The target was a bacterial PIN-like domain-containing protein.

Target sequence: MAKTVLFIDFENIQTIDLPTLKDSDVEIKIFVGESQQKIPFDLVRSAQEFGGSIEWVKIDGTGKNALDFHIAFYLGRLSAAAQRSASFIILSKDTGFDPLVRYVKRHHIACRRINSILELSKRGELLTLSNELVDKVMENLSKIHKNRRPRTRKTLHQHIHGLFQKKESEATINTLIDALFVQNKLAEENNKLIYHF

Starting nanobody, numbered sequentially along the chain: EVQLVESGGGQVETGGSLRLSCQASGSLDDLLFVAWFRQRPGKEREFVATIMIASGRTTYGSSVKGRFTISRDNAKSTVYLQMNSLKPEDTAVYYCYALQLGGESWGQGTQVTVSS

Structure prediction before any mutation:
């Protein structure tokens, strides 16, 4: 996928868990309002780990809606500069951005508004992963007595690969297994799996 | 590429009013926003007001808030700047600016002169 740009409405979103995005290929723009005189030190420290991938933008101008002007400015200029597909995400609970999101989507640019940074993190994606493949794996494993289930990640991978008749990629199967760990359905101790179901 | 034509500038006394117009060559619905900027003598261009086309939301520079109002008429593809309670400090060339996905456009500017 093309580069993702995340716009953060800091006045609207009071808590930002930036470390959840550390392994993501995301450029981040944090918009700080004119009345925002204090930024938590832990947030600043976390942001430093992103280097040039994060930019702090002080909002200039007056009025409650200055932010959507700044976001629209970045959207217009970044879409003009980038020849590749770019994806844009607005982190804000302000639904007043939804007309802008719809406009951008009508012009074939990927854009969405999210309420929580967890919707973007790999961990957050894994925590909320729910599909027929996950359900099929859980159902199949639940029918097997615990002492007969795969004991290692490698043998679990082989088991799931066979369950899907070798039609699912290695990457897909690894994602399913990662989701089971993140959802606390699996744990590992001394290179052996522990099933919590 | 949208073309922008400003009009409505001129000379006015302190405390007076003027209304600037910015007519776009195409539908306003193709734009992200339309804004007014101004350049006062000897100064850099500064932000005055903007209107987000999709939402209708507006934002003003602090020096003009409460005195200036930006508005639009979609049927005429025109954006207006109503300037009230004018001061000599408002003397400037006023520029219309439009941003669309893929490009930006500036008008050629209209002179506003506020005499004391």
């Amino acid at each position: 996928m093309a580069k993702t740009v995340l716009f953060i409405d800091f006045e609207n979103i009071q808590t930002i868990d930036l470390p959840t995005l550390k392994d993501s290929d995301v450029e981040i723009k944090i918009f700080v309002g004119e009345s925002q005189q204090k930024i938590p030190f832990d947030l600043v420290r976390s942001a430093q780990e992103f280097g040039g991938s994060i930019e702090w933008v002080k909002i200039d101008g007056t009025g409650k809606n200055a932010l959507d002007f700044h976001i629209a400015f970045y959207l217009g200029r970044l879409s003009a500069a980038a020849q590749r597909s770019a994806s844009f995400i607005i982190l804000s609970k302000d639904t007043g951005f939804d007309p802008l999101v719809r406009y951008v989507k009508r012009h074939h640019i990927a854009c969405r508004r999210i309420n929580s940074i967890l919707e973007l993190s790999k961990r957050g994606e894994l925590l909320t992963l729910s599909n027929e493949l996950v359900d099929k794996v859980m159902e199949n494993l639940s029918k097997i007595h615990k002492n007969r289930r795969p004991r290692t990640r490698k043998t679990l991978h082989q088991h799931i690969h066979g369950l899907f008749q070798k039609k699912e990629s290695e990457a897909t199967i690894n994602t399913l297994i990662d989701a089971l760990f993140v959802q606390n359905k699996l744990a590992e101790e001394n290179n052996k799996l522990i099933y919590h179901f | 590429e949208v073309q922008l034509v400003e009009s409505g500038g001129g000379q006015v006394e302190t405390g007076g009013s003027l209304r600037l117009s910015c007519q776009a060559s195409g539908s306003l619905d193709d734009l992200l926003f339309v804004a007014w900027f101004r350049q006062r003598p000897g100064k850099e261009r500064e932000f005055v007001a903007t209107i987000m086309i999709a939402s209708g939301r507006t934002t003003y520079g602090s020096s003009v808030k409460g005195r200036f109002t930006i508005s639009r008429d979609n049927a005429k593809s025109t954006v207006y700047l109503q300037m009230n309670s004018l001061k000599p400090e408002d003397t400037a060339v006023y520029y219309c600016y439009a941003l669309q996905l893929g490009g930006e456009s500036w008008g050629q500017g209209t002179q506003v002169t506020v005499s004391s």

All structures and binding effects here were predicted by computation, and none was measured experimentally.

## Round 1: M52F

M52, in the binder's CDR2, lay against target residues D68, A72 and L100. For the M52F variant, the interface was predicted to be far weaker than that of the starting design. The variant could not be placed reliably on the target. A rigid ring may fit poorly where flexible methionine had been accommodated.

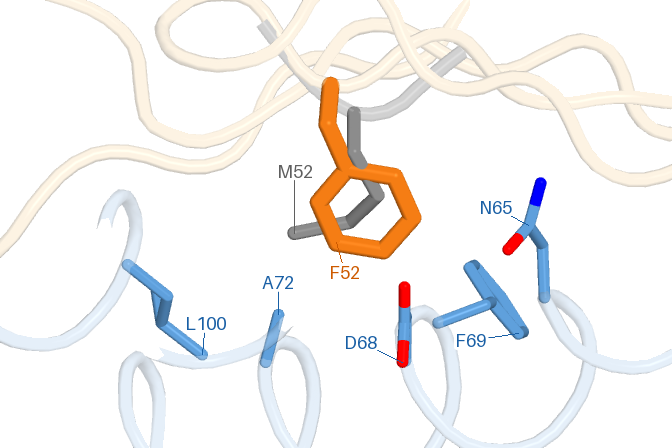
M52F near target D68, F69, A72 and L100, with the old side chain gray, the new one orange and target residues blue. Here and below, any dashes link polar atoms that lie close in one sampled model; the description keeps to bonds found in a majority of the models.

## Round 2: R57T

R57 in CDR2 formed salt bridges with target D68 and D94, hydrogen-bonded to N65 and touched G96. Judged against the current lead, still the starting design, R57T diminished predicted binding. No dependable model of the complex emerged, but short, neutral threonine cannot replace those salt bridges, which probably accounted for the loss.

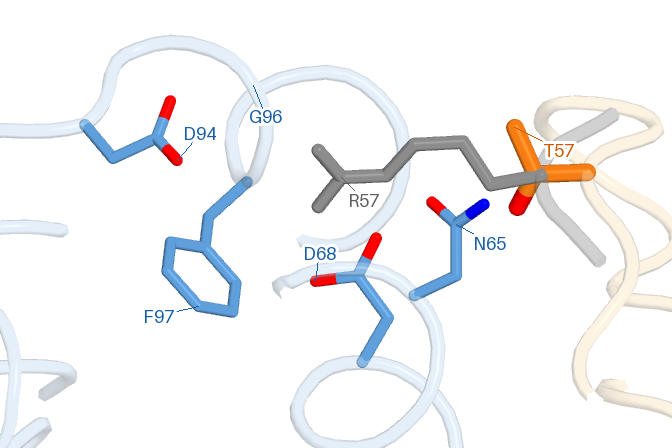
R57T with target N65, D68, D94 and G96.

## Round 3: L31W/T50W

L31 in CDR1 grazed target Y103, while T50 in CDR2 rested on target F69. The L31W/T50W variant was predicted to bind about as well as the lead and was not kept.

W31 remained peripheral, and W50 reached target D68 as well as F69. Binder T59 gained a hydrogen bond to the target's T62 backbone but left A66, and binder F47 lost target F69. These gains and losses may have cancelled.

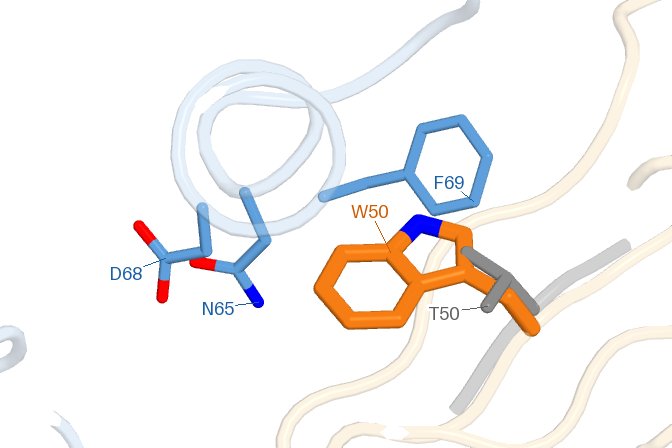
T50W beside target N65, D68 and F69.

## Round 4: Y97W

Y97 in CDR3 made only glancing contact with target F73. The binder with Y97W was expected to bind less tightly than the current lead. Its position on the target was uncertain, so contacts offered no explanation, though the larger ring may have lacked room.

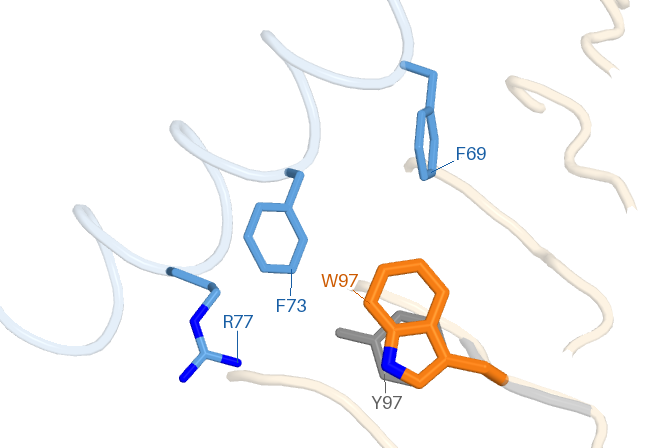
Y97W overlaid on the earlier design's pose, near target F69, F73 and R77.

## Round 5: L32I/M52N

L32 in CDR1 leaned on target Y103, and binder M52 on target D68, A72 and L100. For the L32I/M52N variant, the computed interface was far weaker. No trustworthy binding geometry was found. Shorter, polar asparagine plausibly suited the nonpolar A72 and L100 poorly, but neither mutation was tested alone.

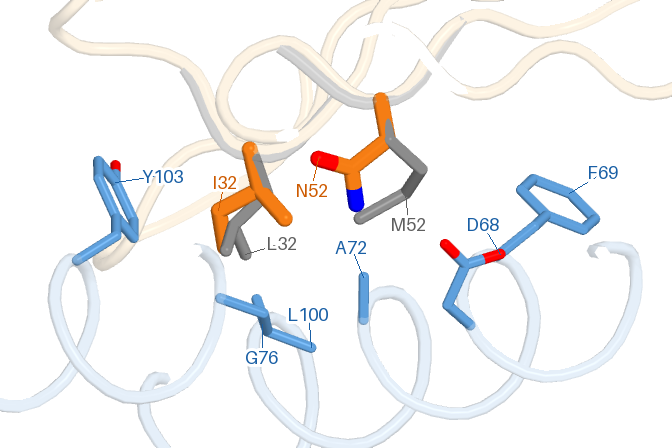
L32I/M52N overlaid on the earlier design's pose, with target D68, A72, L100 and Y103.

## Round 6: M52F/L99K

This round paired M52F, facing target D68, A72 and L100, with a mutation of CDR3 residue L99, which touched target F73 and G76. Against the current lead, M52F/L99K greatly reduced predicted binding. The complex could not be modelled with confidence. M52F alone had already been very damaging, so the lysine's effect remained unknown.

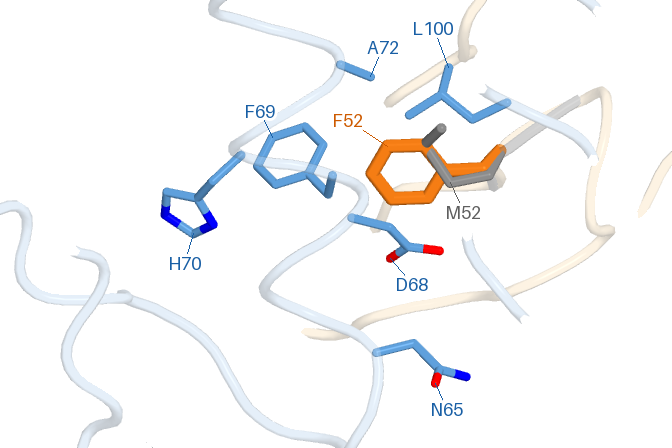
M52F from the double mutant, overlaid on the earlier design's pose near target D68, F69, A72 and L100.

## Round 7: M52L

Leucine replaced the binder methionine that contacted target D68, A72 and L100. The M52L variant bound about as well as the lead in the prediction and was not carried forward.

L52 kept target D68 and traded A72 and L100 for F69, while binder R57 lost its hydrogen bond to target N65. Taken with the earlier rounds, this suggested that the site accepted aliphatic side chains of about methionine's size.

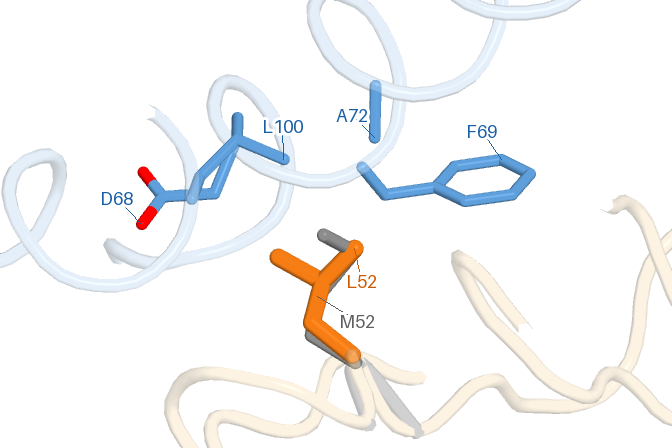
M52L among target D68, F69, A72 and L100.

## Round 8: G103S

G103 in CDR3 had no persistent contact with the target. The binder with G103S was expected to bind about as tightly as the starting design, which remained the lead. Serine also stayed clear of the target, probably explaining the tolerance, although a backbone hydrogen bond between binder Y60 and target T62 disappeared.

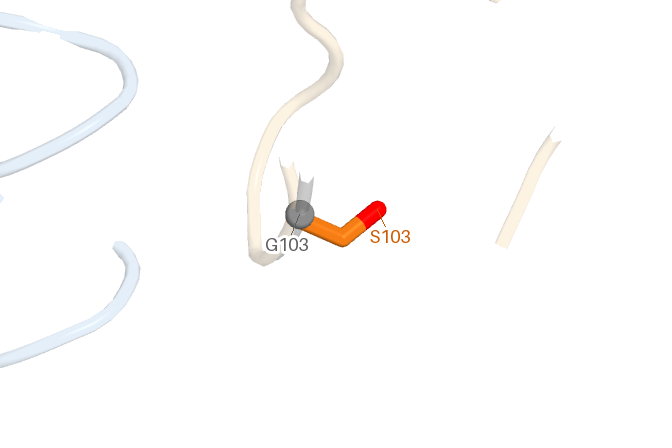
G103S, with no target residue close enough to draw.

## Round 9: T59A

T59 in CDR2 sat against target A66. For the T59A variant, the predicted interface was stronger, and it became the current lead.

A59 touched target F69, the backbone of binder T58 hydrogen-bonded to target N65, and binder L101 reached target V104. Binder F47 lost its contact with F69, and binder R57 and Y60 lost hydrogen bonds to target N65 and T62, respectively. The smaller side chain may have let CDR2 settle more favorably.

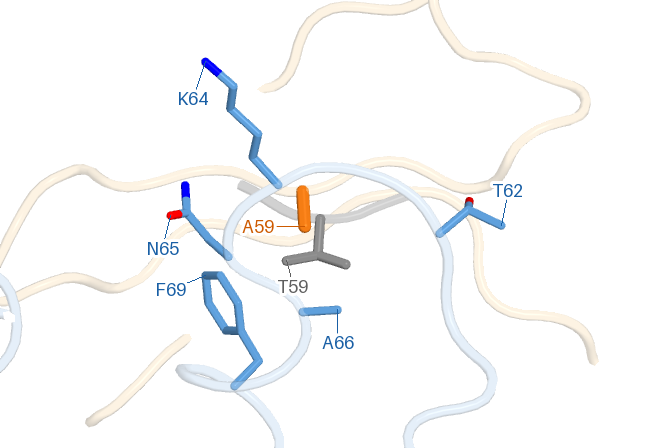
T59A with target T62, N65, A66 and F69.

## Round 10: L31P

Binder L31 only brushed target Y103. Judged against the T59A lead, L31P left predicted binding essentially unchanged and was not adopted. Proline touched Y103 just as lightly, while binder F47 regained target F69 and binder L101 lost target V104. Position 31 seemed too peripheral to matter much.

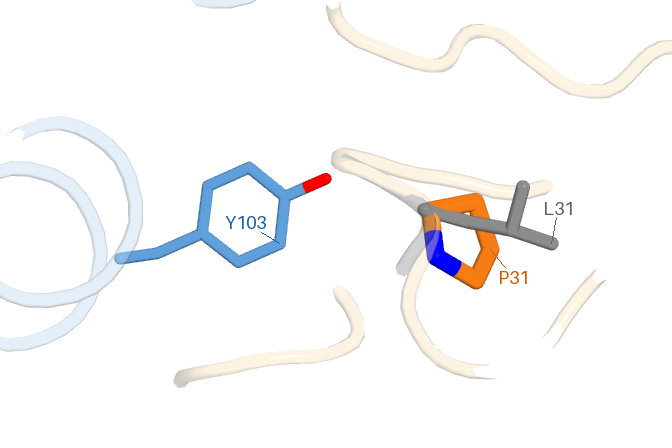
L31P near target Y103.

## Round 11: T50F/L99G

Binder T50 contacted target F69, and binder L99 lay against target F73 and G76. The T50F/L99G variant was predicted to bind far better, and both mutations joined T59A in the lead.

F50 spanned target D68, F69 and A72, whereas G99 made no lasting contact. Binder L32 gained contact with target A72 and a backbone hydrogen bond to Y103, and framework residue F37 met target F69. The phenyl ring probably covered this patch more fully, and removing leucine may have allowed a closer approach, but this round could not separate the two effects.

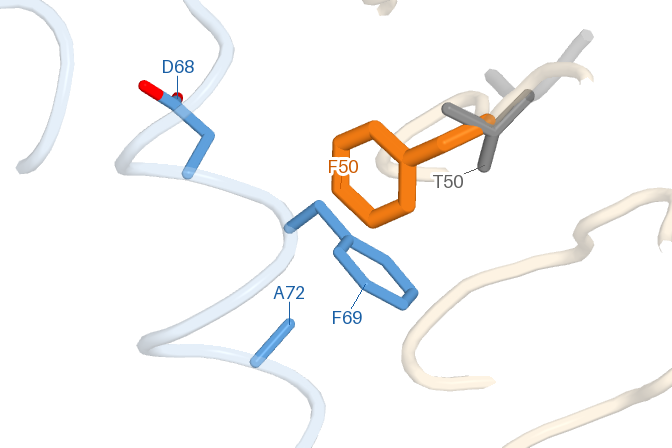
T50F against target D68, F69 and A72.

## Round 12: D30S/F50T

D30 in CDR1 hydrogen-bonded through its backbone to target Y103, and binder F50 covered target D68, F69 and A72. The binder with D30S/F50T was expected to bind less tightly than the current lead.

S30 preserved the backbone bond, but T50 reached only F69. Binder L32 lost its recent gains and M52 lost target L100, although binder A59 picked up target A66. Removing the ring was the likelier cause, though D30S could have contributed.

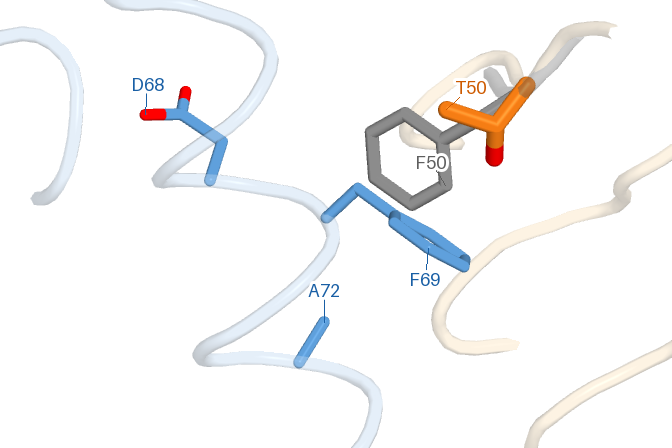
F50T beside target D68, F69 and A72.

## Round 13: F50N

Binder F50, in contact with target D68, F69 and A72, was now changed alone. For the F50N variant, the modelled interface was far weaker, so the lead kept phenylalanine.

N50 touched only F69. Binder L32 and R57 lost hydrogen bonds to target Y103 and G96, respectively, and binder M52 lost target L100. New contacts from binder A35 and A59 evidently did not compensate. This isolated the importance of F50, probably as a broad nonpolar partner for F69 and A72.

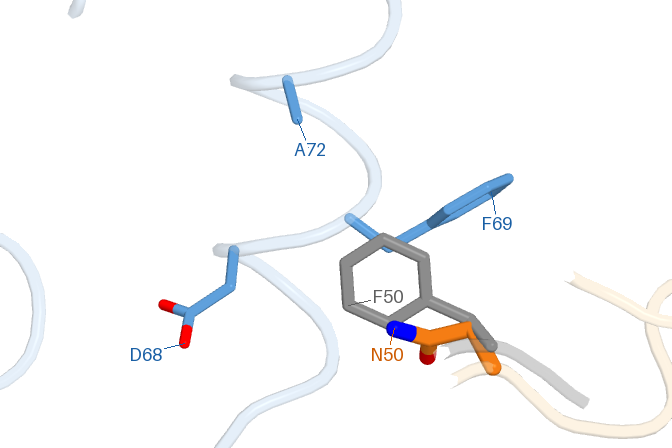
F50N facing target D68, F69 and A72.

## Round 14: G102S

The backbone of G102 in CDR3 hydrogen-bonded to target G76 and S79. Compared with the current lead, G102S improved predicted binding and was carried forward.

S102 only skimmed target A80 and R84, but the backbone of neighboring binder L101 now bonded to target S79 and the A80 backbone. Binder F33 lost target F69, and binder R57 lost hydrogen bonds to target N65 and G96. Serine is less flexible than glycine and may have favored a better-fitting loop shape.

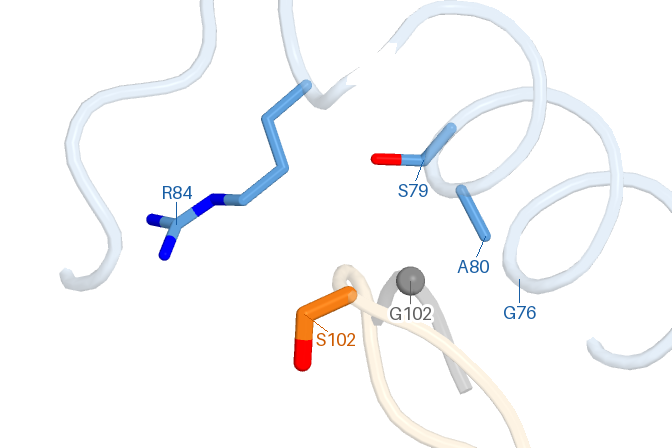
G102S with target G76, S79, A80 and R84.

## Round 15: S55I

S55 in CDR2 rested against target P99. The S55I variant was predicted to bind far worse than the lead.

I55 still touched P99, but binder A54 no longer did. Binder M52 lost target D68, and binder D30 lost its backbone bond to target Y103. Meanwhile, binder R57 recovered its hydrogen bonds and binder F37 reached target F73. The bulky, branched side chain may have shifted the binder out of its preferred position.

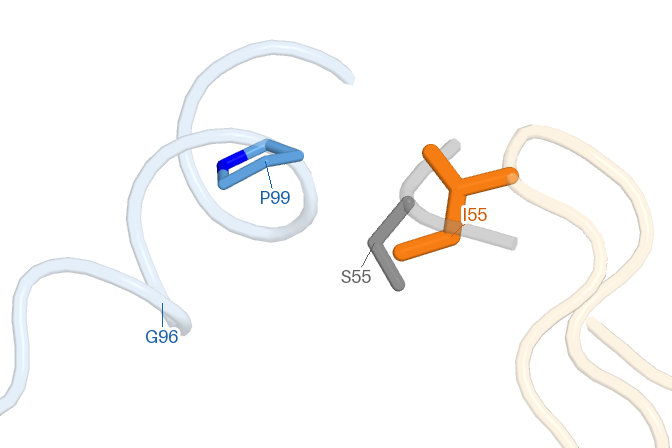
S55I near target G96 and P99.

## Round 16: T58D

T58 in CDR2 made a backbone hydrogen bond to target N65. The binder with T58D was expected to bind about as tightly as the current lead, which stayed unchanged. D58 kept the bond, consistent with a contact that depended little on the side chain.

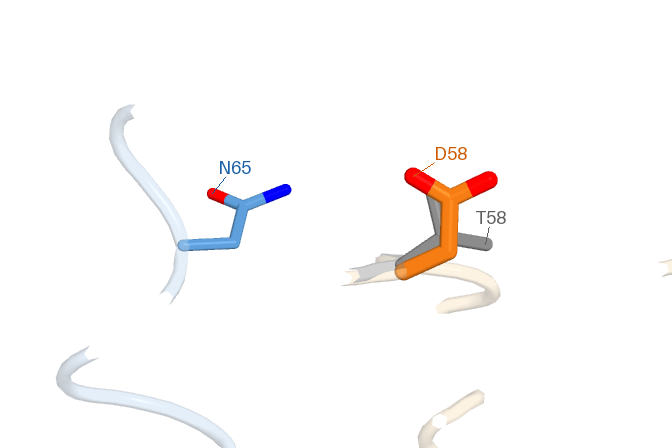
T58D beside target N65.

## The final design and what the predictions favored

The best design carried T50F/T59A/L99G/G102S. It was predicted to bind far better than the starting nanobody, with a confidently modelled interface.

Final sequence: EVQLVESGGGQVETGGSLRLSCQASGSLDDLLFVAWFRQRPGKEREFVAFIMIASGRTAYGSSVKGRFTISRDNAKSTVYLQMNSLKPEDTAVYYCYAGQLSGESWGQGTQVTVSS

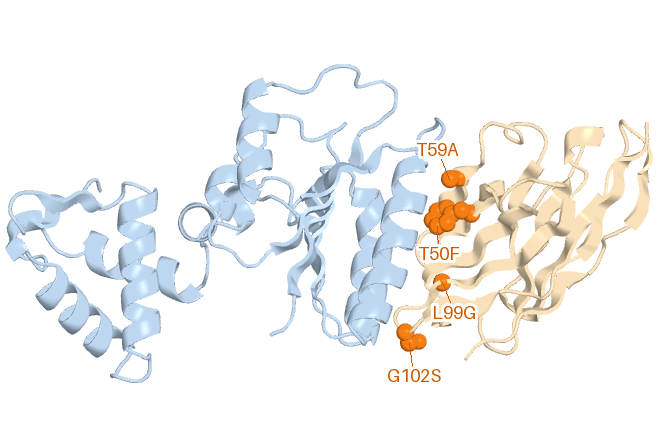
The final complex, with the target pale blue, the binder pale orange and side chains that differ from the start as orange spheres.

The predictions favored nonpolar coverage of the target's helical surface around F69, A72 and F73. On the binder, this meant phenylalanine at 50, accompanied by the aromatic F33, F37, F47 and Y97, and methionine or leucine at 52. Binder R57 supplied positive charge for target D68 and D94, while binder E104 paired with target R77. Binder L32 and L101 covered target Y103, with L101 extending to V104, H107 and I109.

Small residues were favored around these anchors: alanine at 59, serine at 55 and 102, and possibly glycine at 99, which was never tested alone. Positions 31, 58 and 103 tolerated the substitutions tried without benefit. The predictions argued against phenylalanine at 52, small polar residues at 50, loss of the arginine at 57, and added bulk at 55 or 97.